A minibinder against a Bacillota AraC family ligand binding domain

We start with a 67-residue minibinder whose three helices lie against an AraC family ligand binding domain-containing protein from Bacillota, mostly along its strands.

The target sequence, which may be one domain of that protein: MADALFHGELVNANRLLYTPSDFAKSNLLYIQEIGELAAQKPHKSQRENLASYLFFIVEFGQGTLQYDQKLYHLAAGDCVFIDCHKPYYHESSHDLWRLRWVHLNGISMPGIEEKYRDRGGSLAFIQTI

The starting binder: SFYSLFLKQADKSGKDGKQARLLEKALEYLENGIPPPEEEKEEVEKIMDILEPLGKAFDKVLYLVYN

The binder's third helix makes most of the contact. Its Leu54 sits among the target's Phe55, Ile57, Arg100, Trp101 and Val102, and its far end reaches the target's Tyr116 and Arg119. The first helix covers target residues Leu29 to Ile31, while the second helix and the loop before it meet target Tyr18 and Thr19. All the structures and outcomes here are computed, from predicted interfaces, rather than measured.

Our first replacement in the binder is p.Gln19Ser, where a second-helix glutamine rests on the target's Tyr18. Computed binding stays about level. Serine still touches that ring, so glutamine's extra length seems dispensable. We keep the starting design.

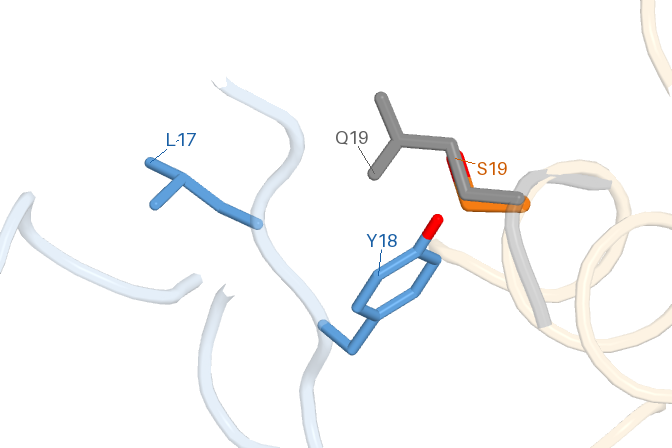
The replacement p.Gln19Ser, with the old side chain gray, the new one orange, and target Leu17 and Tyr18 blue. These views use one predicted model apiece and draw its polar contacts as dashes; the description keeps to bonds found in a majority of the models.

Next comes p.Leu23Ile with p.Leu64Gln. Leu23, in the second helix, touches target Tyr18 and Ile31; Leu64, in the third, touches target Tyr116 and Arg119. The pair is predicted to make little difference, and we set it aside. Isoleucine trades target Ile31 for Leu16 and Ile34, while glutamine keeps leucine's partners and adds a hydrogen bond to the backbone of target Arg119. Gains and losses may cancel.

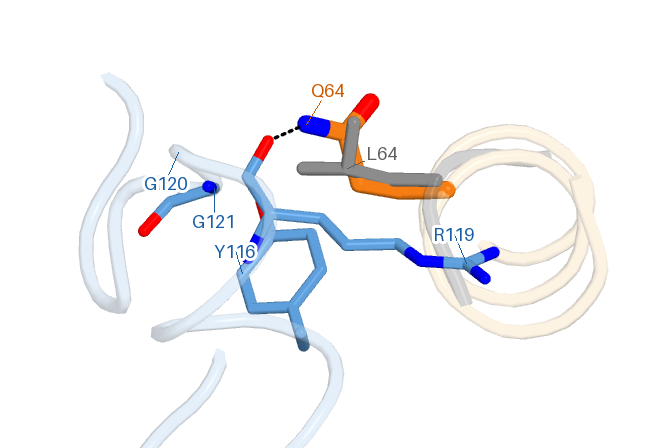
The replacement p.Leu64Gln beside target Tyr116, Arg119, Gly120 and Gly121.

Now take p.Pro53Val, at a third-helix proline that only grazes the target's Ile57, Glu59 and Arg100. Computed binding hardly moves, so proline stays. Valine does settle against target Ile57, but that extra packing apparently counts for little.

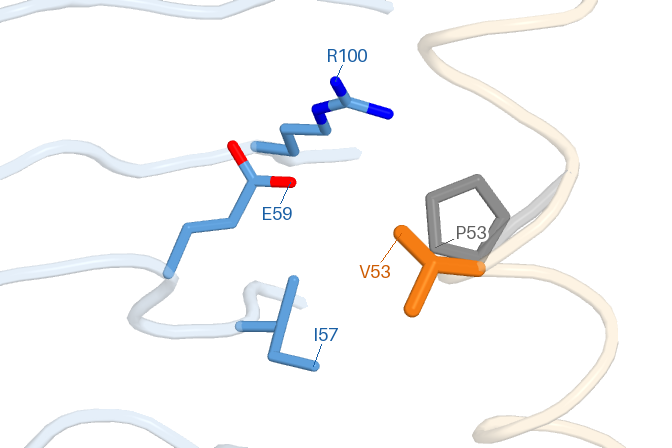
The replacement p.Pro53Val near target Ile57, Glu59 and Arg100.

Further along that helix are p.Phe58Tyr and p.Val61Leu. Phe58 lies against target Phe55 and Phe81, and Val61 against target Phe81, Tyr116 and Phe125. Computed binding goes down. Tyrosine loses target Phe81, and leucine loses target Phe125. This aromatic patch may have little room for a hydroxyl or added bulk, though we cannot separate the two.

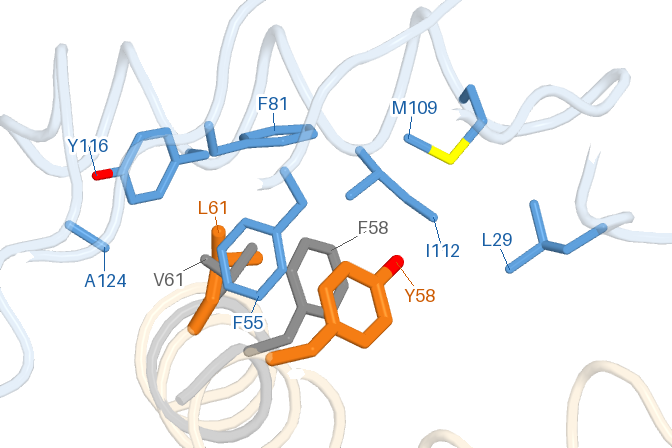
The replacements p.Val61Leu and p.Phe58Tyr among target residues including Phe55, Phe81 and Tyr116.

The next design combines p.Leu5Ile, where the first helix touches target Leu29, with p.Leu64Trp, where leucine meets target Tyr116 and Arg119. It is predicted to impair binding. Isoleucine keeps its partner. Tryptophan reaches target Gly120 and Gly121 but loses the backbone hydrogen bond to target Arg119 that both leucine and glutamine make. Perhaps the large ring displaces the end of the helix.

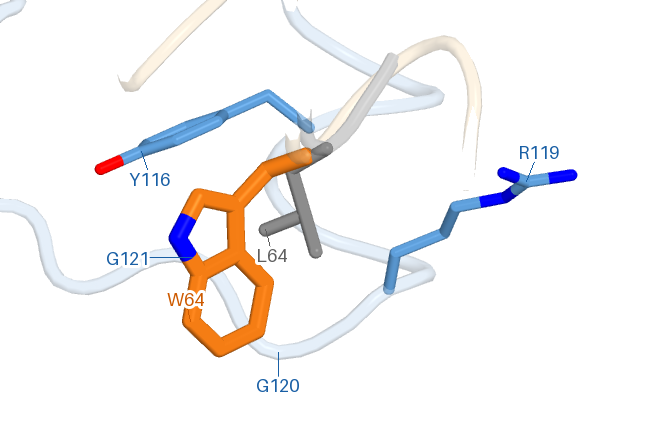
The replacement p.Leu64Trp with target Tyr116, Arg119, Gly120 and Gly121.

Consider p.Pro53Ala with p.Leu54Glu. The proline sits at the fringe, the leucine in the cluster around target Phe55 and Val102. Computed binding goes down sharply, and the binder can no longer be placed reliably. Burying a charge among largely nonpolar side chains is the likely cost, although alanine may contribute.

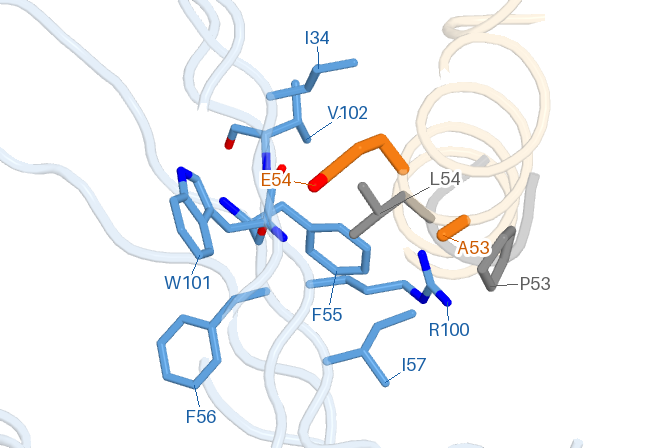
The replacements p.Leu54Glu and p.Pro53Ala, overlaid on the earlier pose near target Phe55, Ile57, Arg100 and Val102.

Another design carries p.Asp16Gly, p.Ala20Arg and p.Ala57Lys. Asp16, in the loop, hydrogen-bonds to target Thr19; Ala20, in the second helix, brushes target Tyr18; Ala57, in the third, touches target Phe55, Ile57 and Gln127. Predicted binding is much the same, and none is kept. Glycine loses the hydrogen bond, arginine only skims the surface, and lysine adds target Cys79, possibly offsetting the loss.

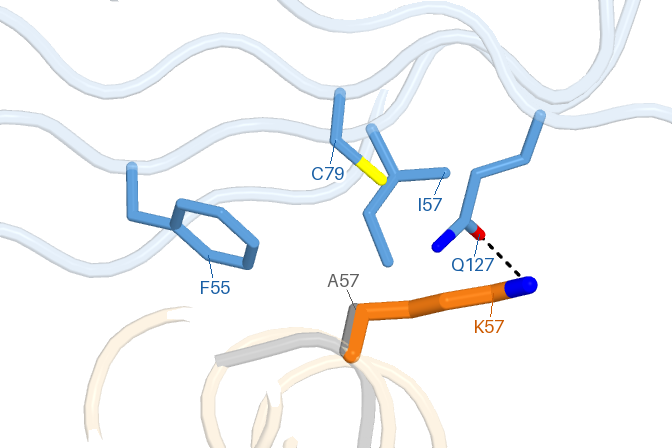
The replacement p.Ala57Lys beside target Phe55, Ile57, Cys79 and Gln127.

Now p.Asp16Gly, again at the partner of target Thr19, comes with p.Lys60Glu, at a third-helix lysine lying on target Phe125. Computed binding holds steady, and the starting design remains the best design so far. Glycine makes no lasting contact, while glutamate retains target Phe125 and hydrogen-bonds to target Thr128. One polar contact may substitute for another.

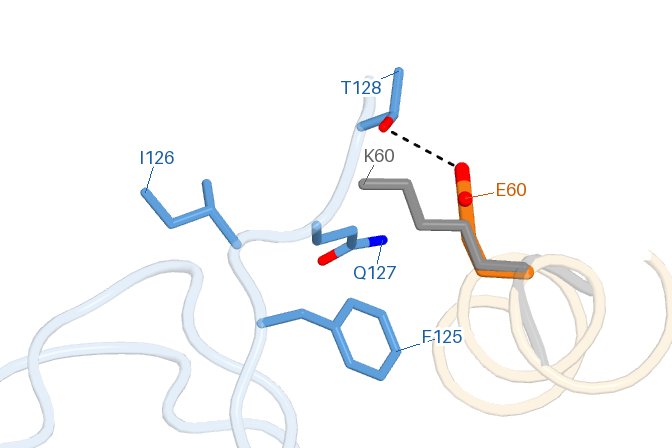
The replacement p.Lys60Glu along target residues Phe125 to Thr128.

What about p.Gln9Arg, p.Ala57Ile and p.Phe58Tyr? Gln9, in the first helix, touches target Tyr30 and hydrogen-bonds to the backbone of target Ile31; the other two share target Phe55. Together they are predicted to impair binding. Arginine exchanges its old contacts for target Leu28, isoleucine shifts toward target Cys79 and Phe125, and tyrosine again loses target Phe81. That repetition casts suspicion on tyrosine without isolating it.

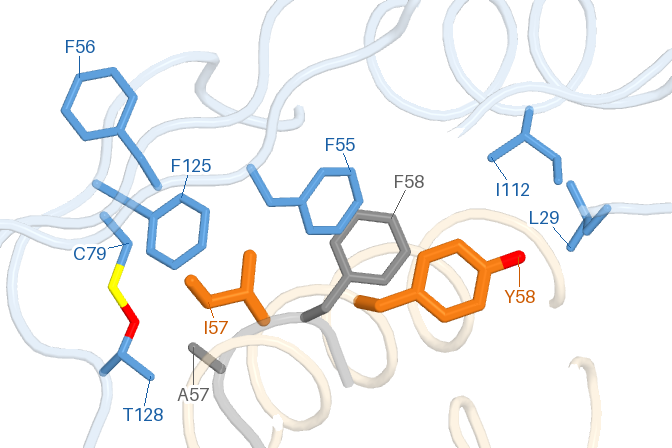
The replacements p.Ala57Ile and p.Phe58Tyr near target Phe55, Cys79 and Phe125.

We turn to p.Ala57Asn alone, at the alanine against target Phe55, Ile57 and Gln127. Computed binding goes up, making this the best design so far. Asparagine swaps target Ile57 for Cys79 and hydrogen-bonds to the backbone of target Thr128, and the binder's Lys60 also bonds to that threonine. A short amide seems suited to this spot, where nonpolar strands meet a loop.

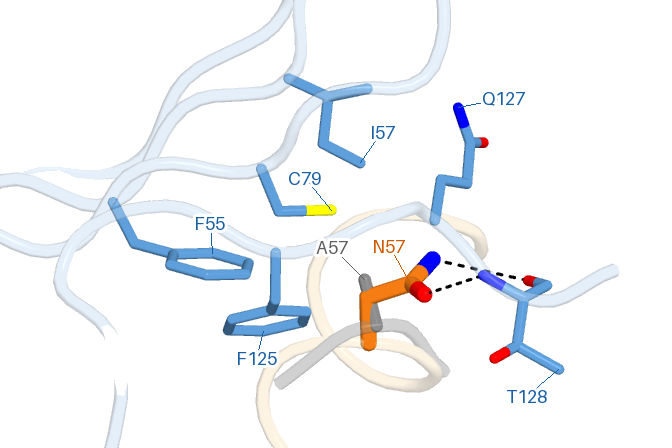
The replacement p.Ala57Asn with target Phe55, Cys79, Gln127 and Thr128.

Onto that design go p.Gln9Asp, p.Pro53Phe and p.Leu54Ile. Gln9 contacts target Ser21, Tyr30 and Ile31, Pro53 remains peripheral, and Leu54 occupies its cluster. Computed binding goes down. Aspartate bonds to target Ser21 and Tyr18 but leaves target Tyr30 and Ile31. Phenylalanine covers target Ile57, Glu59 and Arg100, while isoleucine loses that arginine. The new contacts apparently do not repay the lost ones.

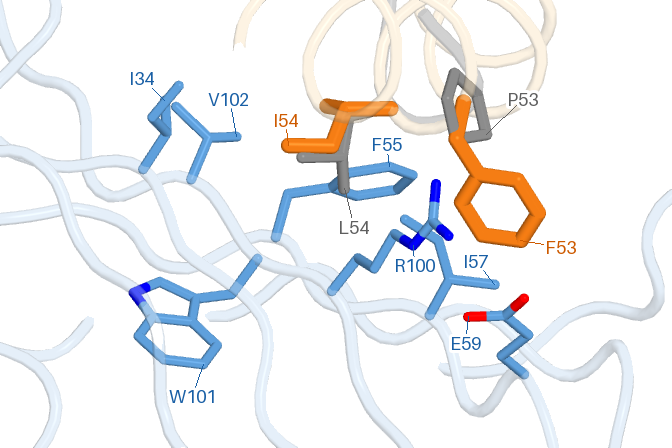
The replacements p.Leu54Ile and p.Pro53Phe among target Phe55, Ile57, Glu59 and Arg100.

Next are p.Leu23Asp, p.Leu51Tyr and p.Lys56Tyr. Leu23 rests on target Tyr18 and Ile31; in the third helix, Leu51 meets target Ile34, and Lys56 meets target Thr128 and Ile129. This combination is predicted to impair binding. Asp23 and Tyr51 both hydrogen-bond to target Tyr18, but position 23 loses its packing and Tyr56 keeps only target Ile129. Hydrogen bonds may be poor compensation for nonpolar contact here.

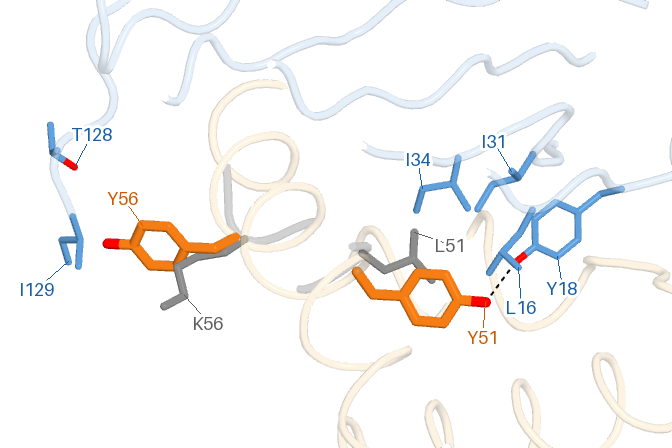
The replacements p.Leu51Tyr and p.Lys56Tyr with target Tyr18, Ile34, Thr128 and Ile129.

Now look at p.Lys12Phe, p.Gln19Lys and p.Glu45Lys. Gln19 touches target Tyr18, whereas Lys12 in the loop and Glu45 in the third helix have no consistent target partner. The design is predicted to improve binding, and all three carry forward. Phe12 and Lys19 both lie against target Tyr18, and Lys19 hydrogen-bonds to the backbone of target Leu17. Lys45 stays out of contact. Fuller packing around the tyrosine is a plausible reason, but no replacement is tested alone.

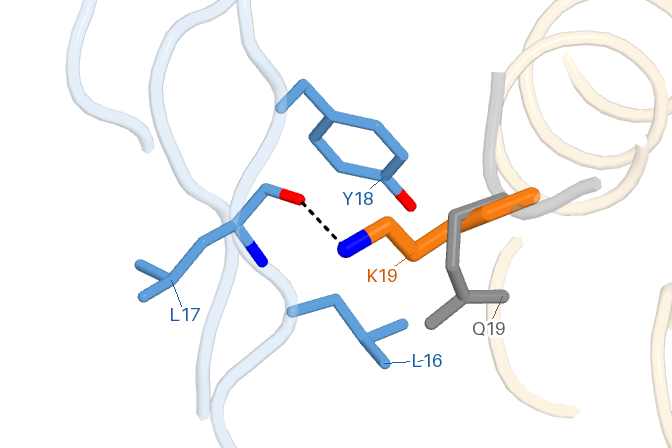
The replacement p.Gln19Lys beside target Leu16, Leu17 and Tyr18.

With p.Leu51Pro, we revisit the third-helix leucine on target Ile34. Computed binding goes far down from the best design so far, and no dependable pose emerges. Proline lacks the backbone hydrogen that a helix uses for bonding, so it may distort this stretch as well as remove leucine's packing.

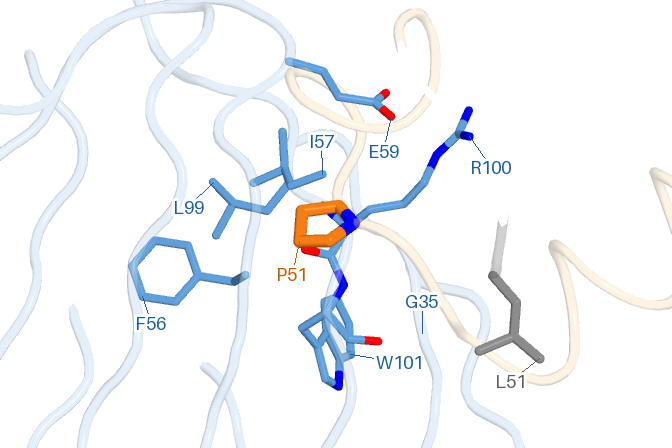
The replacement p.Leu51Pro, overlaid on the earlier pose with target Gly35, Ile57, Arg100 and Trp101.

Then we have p.Asp16Glu with p.Met48Val. Asp16 touches target Thr19 and bonds to its backbone; Met48, in the third helix, makes no persistent target contact. Computed binding goes up, and both are kept. Glutamate preserves the backbone bond, adds another to target Thr19 and reaches target Tyr18. Its extra length probably helps, although valine, also out of contact, could act indirectly.

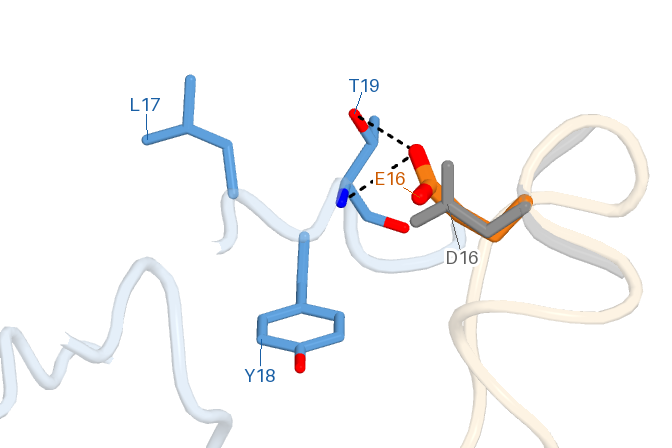
The replacement p.Asp16Glu near target Leu17, Tyr18 and Thr19.

Take p.Leu54Asn, at the leucine surrounded by target Phe55, Ile57, Arg100, Trp101 and Val102. It is predicted to impair binding severely. With no trustworthy pose, we have no new contacts to read, but this single replacement suggests that even an uncharged polar group suits the cluster poorly.

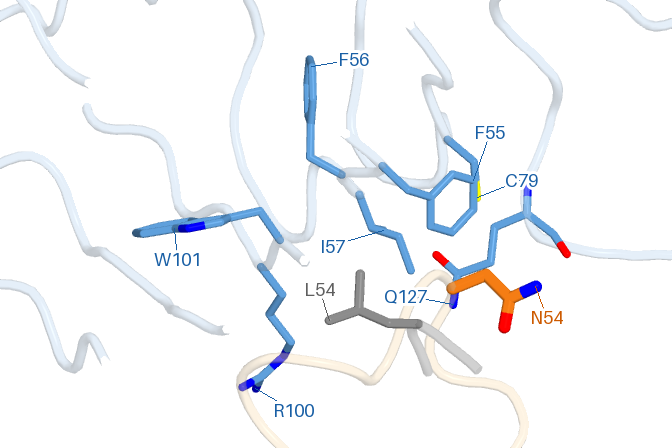
The replacement p.Leu54Asn, overlaid on the earlier pose with target Phe55, Ile57, Arg100 and Trp101.

The best design overall carries p.Lys12Phe, p.Asp16Glu, p.Gln19Lys, p.Glu45Lys, p.Met48Val and p.Ala57Asn. Its computed binding is far better than at the start, and its interface is predicted with confidence.

Its sequence: SFYSLFLKQADFSGKEGKKARLLEKALEYLENGIPPPEEEKEEVKKIVDILEPLGKNFDKVLYLVYN

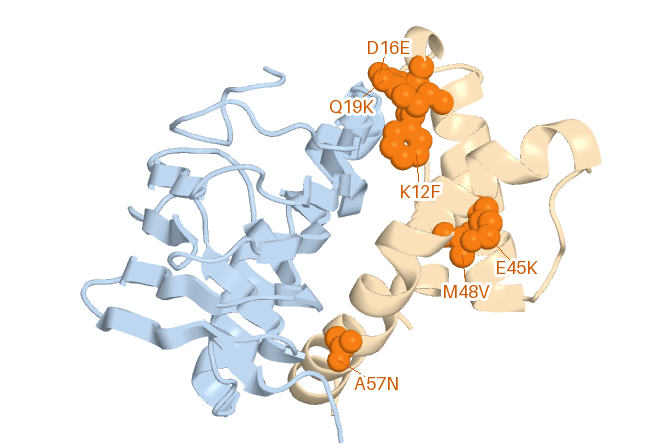
The whole final complex, with the target pale blue, the binder pale orange and the changed side chains as orange spheres.

So what does this target want? The predictions favor a nonpolar helical face: binder Ile47, Ile50 and Leu51 over target Ile34, Leu54 and Phe58 over target Phe55, and Val61, Leu64 and Val65 around target Tyr116. Binder Phe2, Phe6 and Leu23 cover target Ile31. Around that core, they favor asparagine at binder position 57 and, from grouped replacements, an aromatic ring at 12, glutamate at 16 and lysine at 19, engaging target Leu17 to Thr19.

They argue most strongly against polar side chains at binder position 54 and proline at 51. More tentatively, since these come in combinations, they disfavor tyrosine at 58, tryptophan at 64, and charged replacements for Gln9 or Leu23.